# Minibinder substitutions against a ribosomal uL30-like domain

The target was the large ribosomal subunit protein uL30-like ferredoxin-like fold domain-containing protein from Nitrososphaerota.

Target sequence: MDKAPPIIVIRVRGPSGMDSETEYTLRLLNLKRANHAAILPLNPSVRGAIRKVDPYVTWGEATPEILVKLFRRADLQPGVKVEEELARLGVASYEELAEKICKGDLDVGVLRRIFKPAFRLHPPRGGFKGSIKRPVSQKGVLGYAGERIGRLIEAMC

Starting minibinder: GEEEENEPYTPEEKAILDAFKAKFDKLWDEAEARGGDFASPEFQRKRAELMKYLDRIRELRRARRAQ

Computed backbone of the complex, before any changes:
């Protein structure tokens, strides 16, 4: 894999119990509000940022299927011609784009040519109550979710 | 509950936050030493105990605003 693999990070906690450094880090990741998601390359810089924000987010490895769900509801960069940008990236569809991102054939950063950096999601059905206070091992949604991030994304789309 | 991002922490709240950050950093270092196994039941249990520090900060801020 030539490029860092994609992760999805969803902000699940509001600002309470958070210092200004942590809030600033969330802002740098484009996670300015609860229920916003970011697609990020899991490189050393992002790993350091995730460490700082982990108590306030849920995160996990992206799959092509989940990336396509995010792409289809995304806010686009102003004036972007999606088919032209896809062609410049050597892909014919969102599915192919997502596959190449997940394989490491394309840098996660190329997504900024097409999409705005924050993916605005709906609150999950039933809200976050109870589940945002428990770790994933106790059927919660806080912290590292691994492949279960996809189920949360589906509940928020 | 109301949340107030911009309000400075009291010395008590800051001390709790500093203790949380130190313990969380140590927990994170231990997980990274094991290959980044953030899904392990032990990591998740310890993380949940540490999250109580943040809950305590929120309760102190609520109590202060109720005065």
């Amino acid at each position: 894999m030539d490029k860092a693999p994609p992760i999805i990070v969803i902000r699940v906690r509001g600002p309470s119990g958070m210092d200004s450094e942590t809030e600033y880090t969330l802002r740098l990741l484009n996670l300015k509000r609860a229920n916003h998601a970011a697609i990020l390359p899991l490189n050393p810089s992002v790993r350091g940022a995730i460490r700082k924000v982990d108590p306030y987010v849920t995160w996990g490895e992206a799959t092509p299927e989940i990336l396509v769900k995010l792409f289809r509801r995304a806010d686009l960069q102003p004036g972007v011609k999606v088919e032209e940008e896809l062609a410049r990236l050597g892909v014919a569809s969102y599915e192919e784009l997502a596959e190449k991102i997940c394989k490491g054939d394309l840098d996660v950063g190329v997504l900024r040519r097409i999409f705005k950096p924050a993916f605005r999601l709906h609150p999950p059905r039933g809200g976050f109550k109870g589940s945002i206070k428990r770790p994933v091992s106790q059927k919660g949604v806080l912290g590292y979710a691994g492949e279960r991030i996809g189920r949360l994304i589906e509940a928020m789309c | 509950g109301e949340e107030e991002e911009n309000e400075p922490y009291t010395p008590e709240e800051k001390a709790i936050l500093d203790a949380f950050k130190a313990k969380f950093d140590k927990l994170w270092d231990e997980a990274e030493a094991r290959g980044g196994d953030f899904a392990s039941p032990e990591f998740q249990r310890k993380r949940a105990e540490l999250m109580k520090y943040l809950d305590r900060i929120r309760e102190l801020r609520r109590a202060r605003r109720a005065q």

All structures and binding outcomes below were computed, not measured.

## Trial 1

The binder received Glu5→Tyr/Lys21→Asp/Leu54→Ile. Glu5 had sat near the target's like-charged Glu23, Lys21 had formed a salt bridge with Asp19, and Leu54 had packed against Tyr56.

Predicted affinity was far lower than for the starting design, and no reliable pose emerged. Placing an acid opposite target Asp19 may have turned attraction into repulsion.

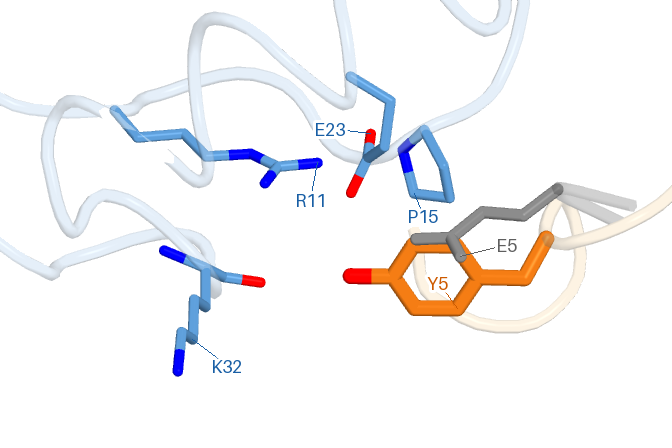
Glu5→Tyr is overlaid on the earlier pose near target Pro15 and Glu23, with the old side chain gray, the new one orange and target residues blue. In every panel, a dashed line is a polar contact in that particular model; only those that persist from model to model count as bonds in the text.

## Trial 2

Trp28→Tyr/Arg47→Tyr altered both binder helices. Trp28 had rested on target Arg51, Asp54 and Trp59. Binder Arg47 had touched Leu142 and held Asp54 through a salt bridge and a backbone hydrogen bond.

The pair was predicted to weaken binding greatly, leaving the binder's placement uncertain. Tyrosine offers less surface than tryptophan and lacks arginine's charge, so either change could have contributed.

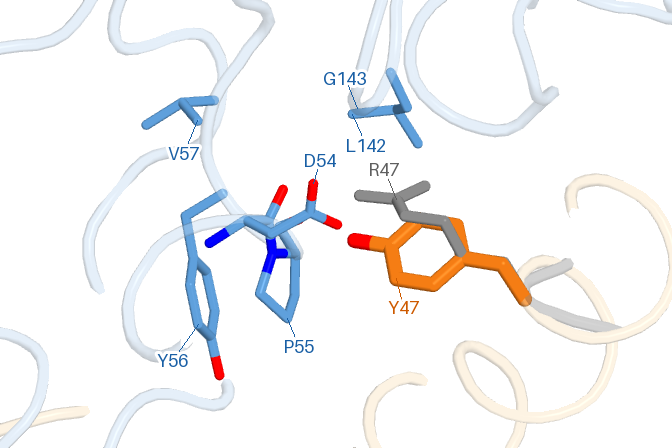
Arg47→Tyr is overlaid on the earlier pose beside target Asp54, Pro55 and Leu142.

## Trial 3

In Trp28→Tyr/Met51→Trp/Arg58→Leu, the same tryptophan changed along with two second-helix residues. Met51 had packed on target Pro55, while Arg58 had contacted Ser16, hydrogen-bonding to its backbone, near the like-charged Arg13.

Predicted affinity fell steeply, with no dependable pose. Any relief of charge repulsion was perhaps outweighed by disturbed packing and the loss of a hydrogen-bond donor.

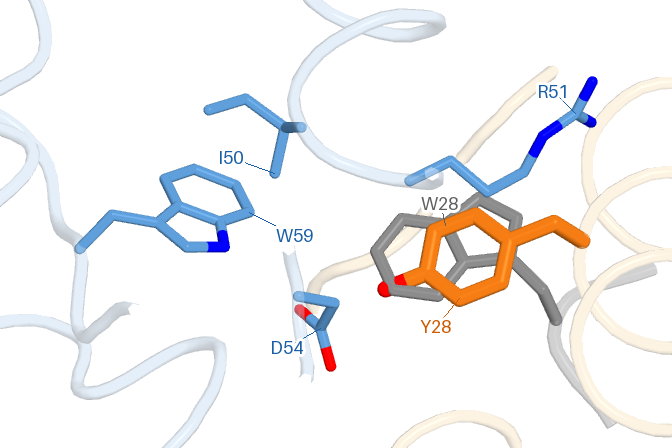
Trp28→Tyr is shown with target Ile50, Arg51, Asp54 and Trp59.

## Trial 4

Glu3→Ser/Glu5→Ala/Arg47→Ala shortened three charged side chains. Glu3 had touched target Pro15, Glu5 had lain near Glu23, and binder Arg47 had paired with Asp54.

The variant had lower predicted affinity and could not be placed with confidence. Alanine cannot form the salt bridge to target Asp54, one plausible cause.

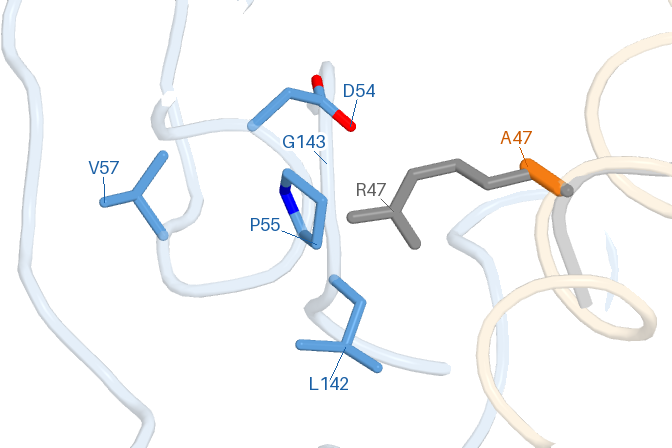
Arg47→Ala is overlaid on the earlier pose near target Asp54 and Leu142.

## Trial 5

The substitutions were Tyr9→Leu/Asp29→Tyr. Tyr9, in the binder's N-terminal loop, had hydrogen-bonded to the backbone of target Met18. Asp29, on the first helix, had formed a salt bridge with Arg51.

Predicted affinity was far higher, and this became the running best. Leu9 packed on target Asp19, while Tyr29 both packed against Arg51 and hydrogen-bonded to it. An aromatic ring can lie along arginine's flat, charged end, which may have repaid the lost salt bridge, though neither substitution was tested alone.

Elsewhere, binder Asn6 took over the bond to Met18, Lys21 gained a salt bridge to Glu21, and Phe24 traded Pro55 for Arg51. Target Arg51 lost its salt bridge with Glu32 and a backbone hydrogen bond with Asp25.

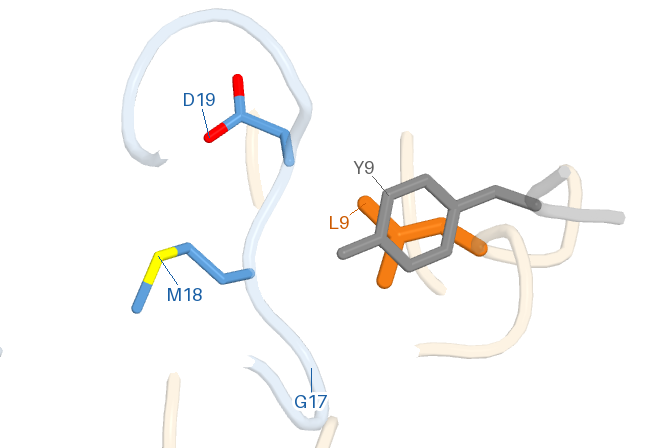
Tyr9→Leu is shown beside target Gly17, Met18 and Asp19.

## Trial 6

Glu5→Asp/Phe24→Met came next. Glu5 had no stable target contact in the running best, whereas Phe24 lay against target Arg51 and Asp54.

These changes were predicted to weaken binding sharply, and the pose became unreliable. Flexible methionine may have been a poor replacement for a flat, rigid ring.

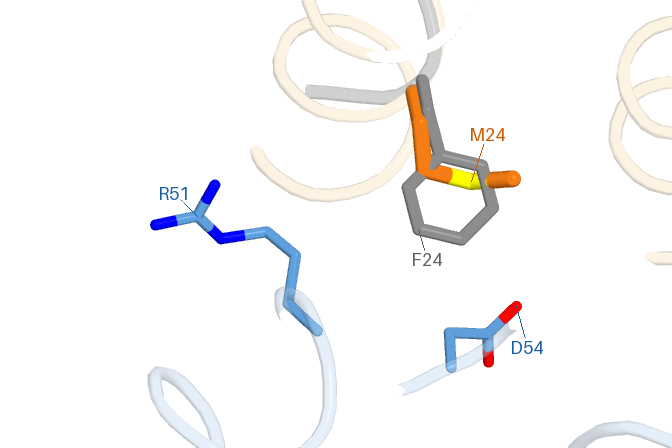
Phe24→Met is shown with target Arg51 and Asp54.

## Trial 7

Glu3→Lys/Glu4→Asp/Phe38→Ile changed binder loop residues. Glu3 had no persistent partner, Glu4 had grazed target Pro15 and Ser16, and Phe38 had packed on Trp59 and Tyr144.

Predicted affinity was much lower, without a credible pose. Isoleucine may have fitted the target's aromatic pair less well, although the charge reversal could also have mattered.

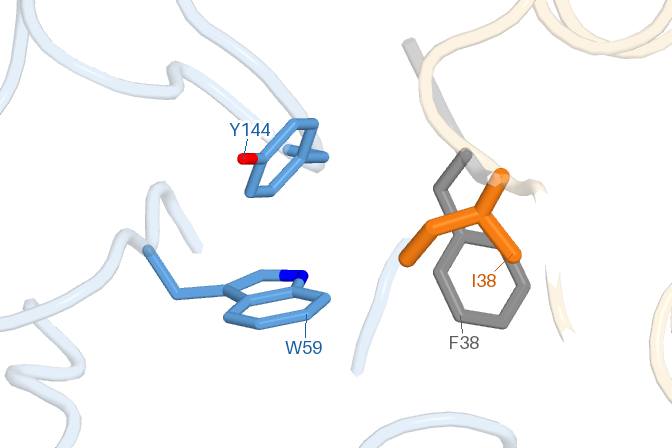
Phe38→Ile is shown beside target Trp59 and Tyr144.

## Trial 8

This trial made Asn6→Glu/Glu32→Tyr. Asn6 had touched target Pro15 and Ser16 and hydrogen-bonded to the backbone of Pro15, Gly17 and Met18. Glu32 had formed a salt bridge with target Arg47.

A large drop in predicted affinity followed, and the binder found no secure placement. Glutamate lacks asparagine's donor group and tyrosine lacks glutamate's charge, so both polar attachments may have suffered.

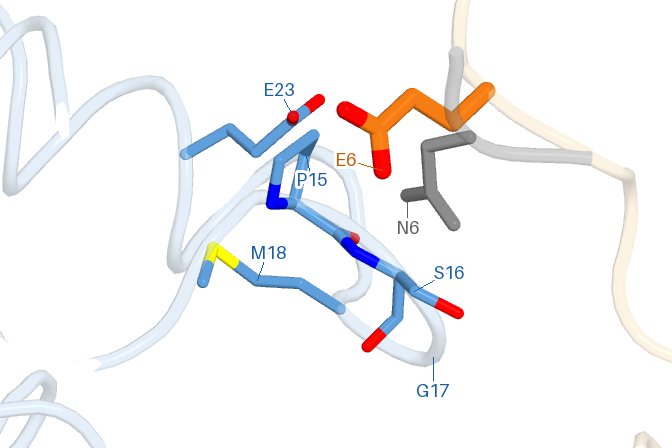
Asn6→Glu is overlaid on the earlier pose along target Pro15, Ser16, Gly17 and Met18.

## Trial 9

Glu4→Asp/Glu5→Asp/Ala22→Pro involved residues with little direct contact. Glu4 had brushed target Pro15 and Ser16, while Glu5 and first-helix Ala22 had no steady partners.

The combination was predicted to strengthen binding and became the running best. Both aspartates only skimmed the target, and Pro22 made no lasting contact. However, binder Glu2 gained a backbone hydrogen bond to Ser16, and Glu3 gained a salt bridge to Arg13 and a hydrogen bond to the Gly14 backbone. Asn6 released Met18. The benefit was probably indirect, through a repositioned N-terminal loop.

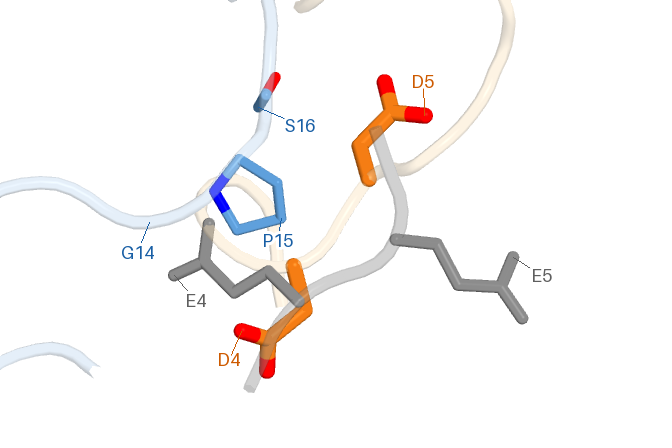
Glu4→Asp/Glu5→Asp is shown near target Gly14, Pro15 and Ser16.

## Trial 10

Asp5→Glu/Asp25→Glu lengthened two binder acids. Asp5 had lightly touched target Pro15 and Ser16, and Asp25 had packed on Arg51 and formed a salt bridge with it.

Predicted affinity was far lower, and no trustworthy pose remained. Charge was preserved, so side-chain reach may have mattered, but the contacts did not explain so large an effect.

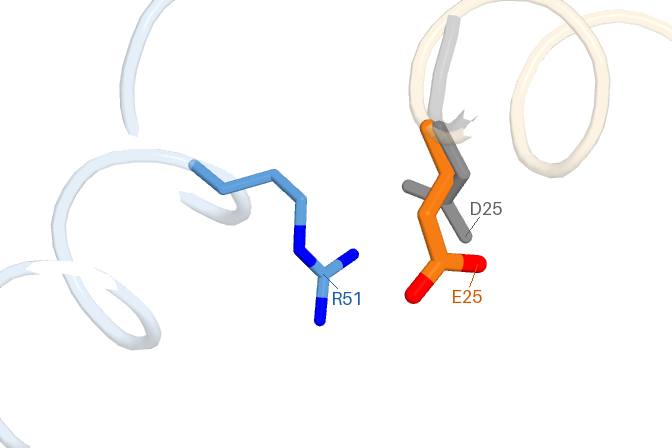
Asp25→Glu is overlaid on the earlier pose beside target Arg51.

## Trial 11

The binder took Phe24→Glu/Trp28→Asn/Gln44→Trp. Phe24 had covered target Asp54 and Pro55, and Trp28 had spanned Ile50, Arg51, Asp54 and Trp59. Gln44 had only grazed Pro135 and Tyr144.

The set was predicted to weaken binding severely, with no convincing pose. Stripping both rings from the first helix and putting an acid near target Asp54 probably cost more than a peripheral tryptophan could supply.

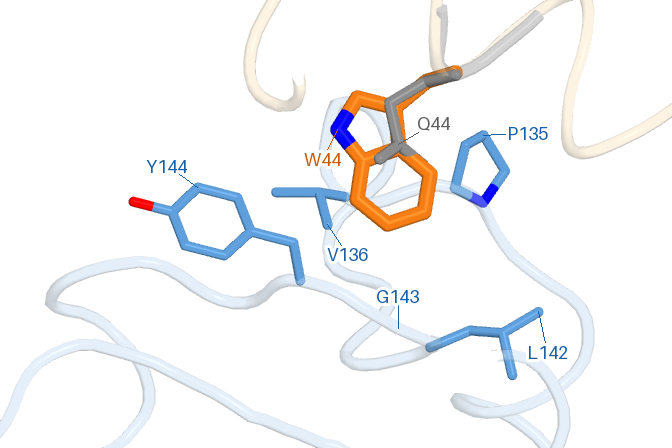
Gln44→Trp is overlaid on the earlier pose near target Pro135, Leu142 and Tyr144.

## Trial 12

In Glu2→Asp/Asp4→His/Leu17→Ala, Glu2 had made a backbone hydrogen bond with target Ser16. Asp4 had skimmed Pro15, and Leu17 had packed on Asp19.

Predicted affinity was lower. Asp2 packed on Ser16, but neither His4 nor Ala17 held a steady contact. Binder Asp5 gained packing and a hydrogen bond with Ser16, while Glu3 lost its links to Arg13, Gly14 and Ser16. That exchange, or the lost leucine packing, may explain the decline.

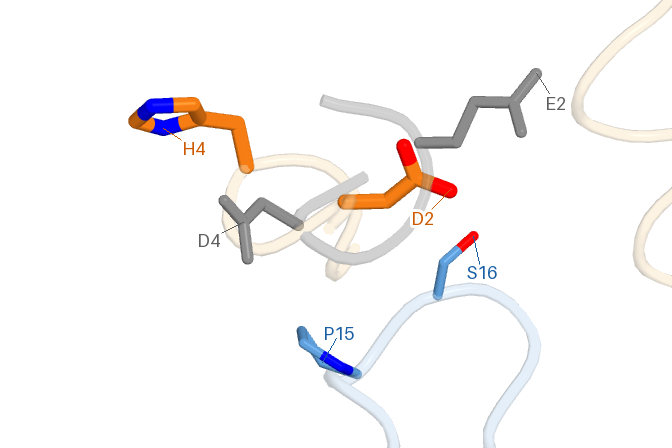
Glu2→Asp/Asp4→His is shown with target Pro15 and Ser16.

## Trial 13

Phe20→Tyr/Tyr29→Pro changed the first helix. Phe20 had rested on target Pro55, and Tyr29 had packed and hydrogen-bonded with Arg51.

Predicted affinity dropped greatly, and the pose was uncertain. Proline could not reproduce tyrosine's contacts and may have distorted the helix. The added hydroxyl at position 20 could not be judged separately.

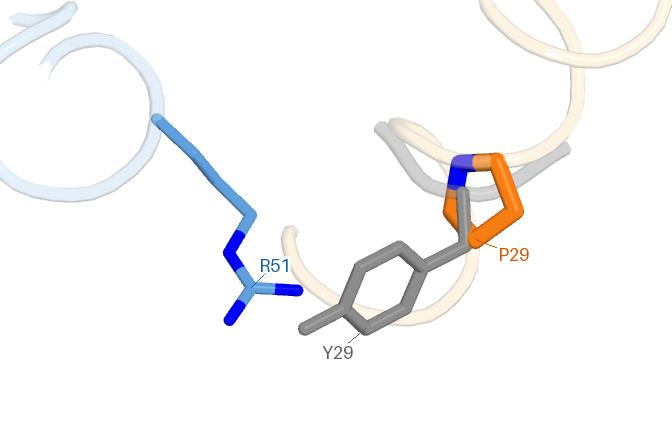
Tyr29→Pro is shown beside target Arg51.

## Trial 14

Leu17→Ala/Arg47→Tyr replaced the binder residues that packed on target Asp19 and formed a salt bridge with Asp54, respectively.

Together they were predicted to weaken binding substantially. Ala17 made no steady contact, while Tyr47 hydrogen-bonded to Asp54 and packed on it and Pro135. Binder Asp5, Gln44 and Arg58 gained contacts with Ser16, Ser137 and Lys133, respectively, and Arg61 lost its hydrogen bond to Ser16. The new contacts apparently did not compensate for the missing charge pair and leucine packing.

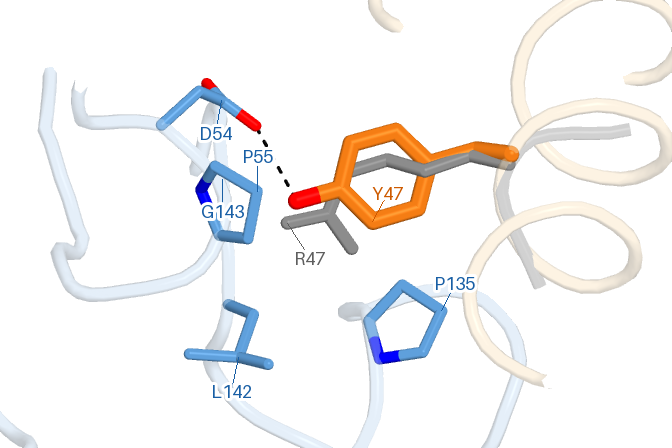
Arg47→Tyr is shown with target Asp54, Pro55 and Pro135.

## Trial 15

Leu9→Tyr/Arg47→Tyr restored the original residue at binder position 9, where leucine had packed on target Gly17 and Asp19. Binder Arg47 had again been paired with Asp54.

Predicted affinity was much lower, with no reliable placement. Every variant lacking this arginine had fared worse, suggesting that its charge mattered, although it was never changed alone.

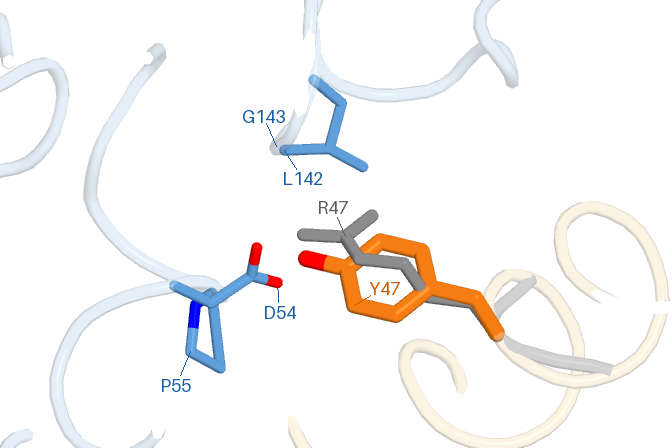
Arg47→Tyr is overlaid on the earlier pose near target Asp54, Pro55 and Leu142.

## Trial 16

The substitutions were Trp28→Tyr/Phe38→Ala/Arg45→Leu. Trp28 had spanned the target surface from Ile50 to Trp59, Phe38 had touched Trp59 and Tyr144, and Arg45 had no stable partner.

The variant was predicted to weaken binding markedly and gave no dependable pose. Shrinking both side chains that met target Trp59 probably left that patch poorly covered.

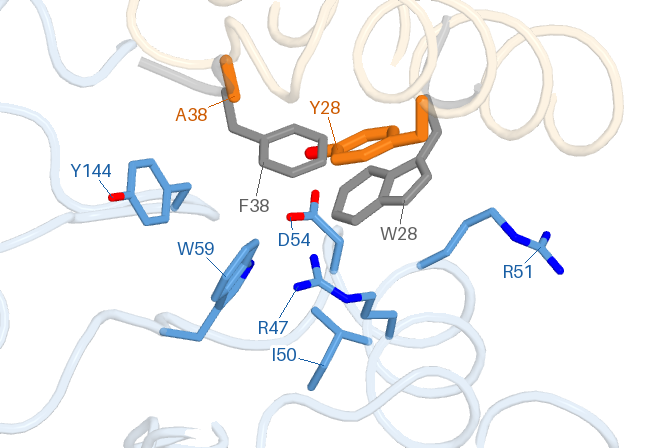
Trp28→Tyr/Phe38→Ala is overlaid on the earlier pose near target Arg51, Trp59 and Tyr144.

## The best design and what the predictions favored

The best design came from trial 9 and carried Glu4→Asp/Glu5→Asp/Tyr9→Leu/Ala22→Pro/Asp29→Tyr. Its interface was confidently modelled, and its predicted affinity was far higher than the starting design's.

Final minibinder: GEEDDNEPLTPEEKAILDAFKPKFDKLWYEAEARGGDFASPEFQRKRAELMKYLDRIRELRRARRAQ

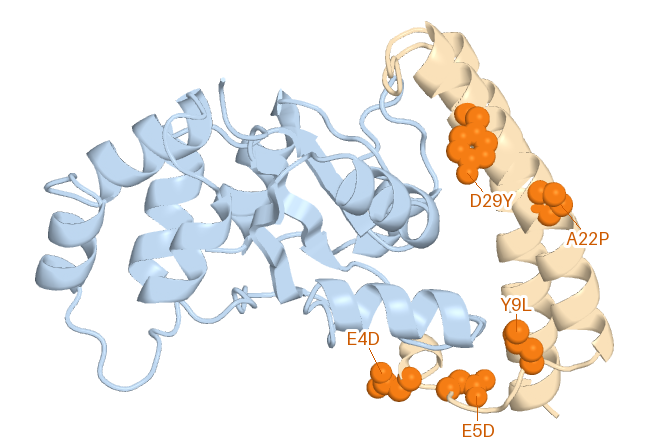
The final complex is shown with the target pale blue, the binder pale orange and side chains that differ from the start as orange spheres.

Because substitutions always came in groups, each positional preference remains an inference. The predictions favored aromatic cover over the target surface formed by Arg51, Asp54, Pro55, Trp59 and Tyr144, supplied by binder Phe20, Phe24, Trp28, Tyr29 and Phe38. They also favored complementary charges: binder Arg47 against Asp54, Asp25 against Arg51, and Lys21 against Asp19 and Glu21. Along the target's Arg13–Asp19 loop, the best design used acidic Glu3 at Arg13, hydrogen bonds to Gly14 and Ser16, and packing from Asn6, Leu9 and Leu17.

The predictions argued against shrinking the aromatic side chains or Leu17, neutralizing binder Arg47, placing acids opposite target Asp19 or Asp54, and putting proline at binder position 29.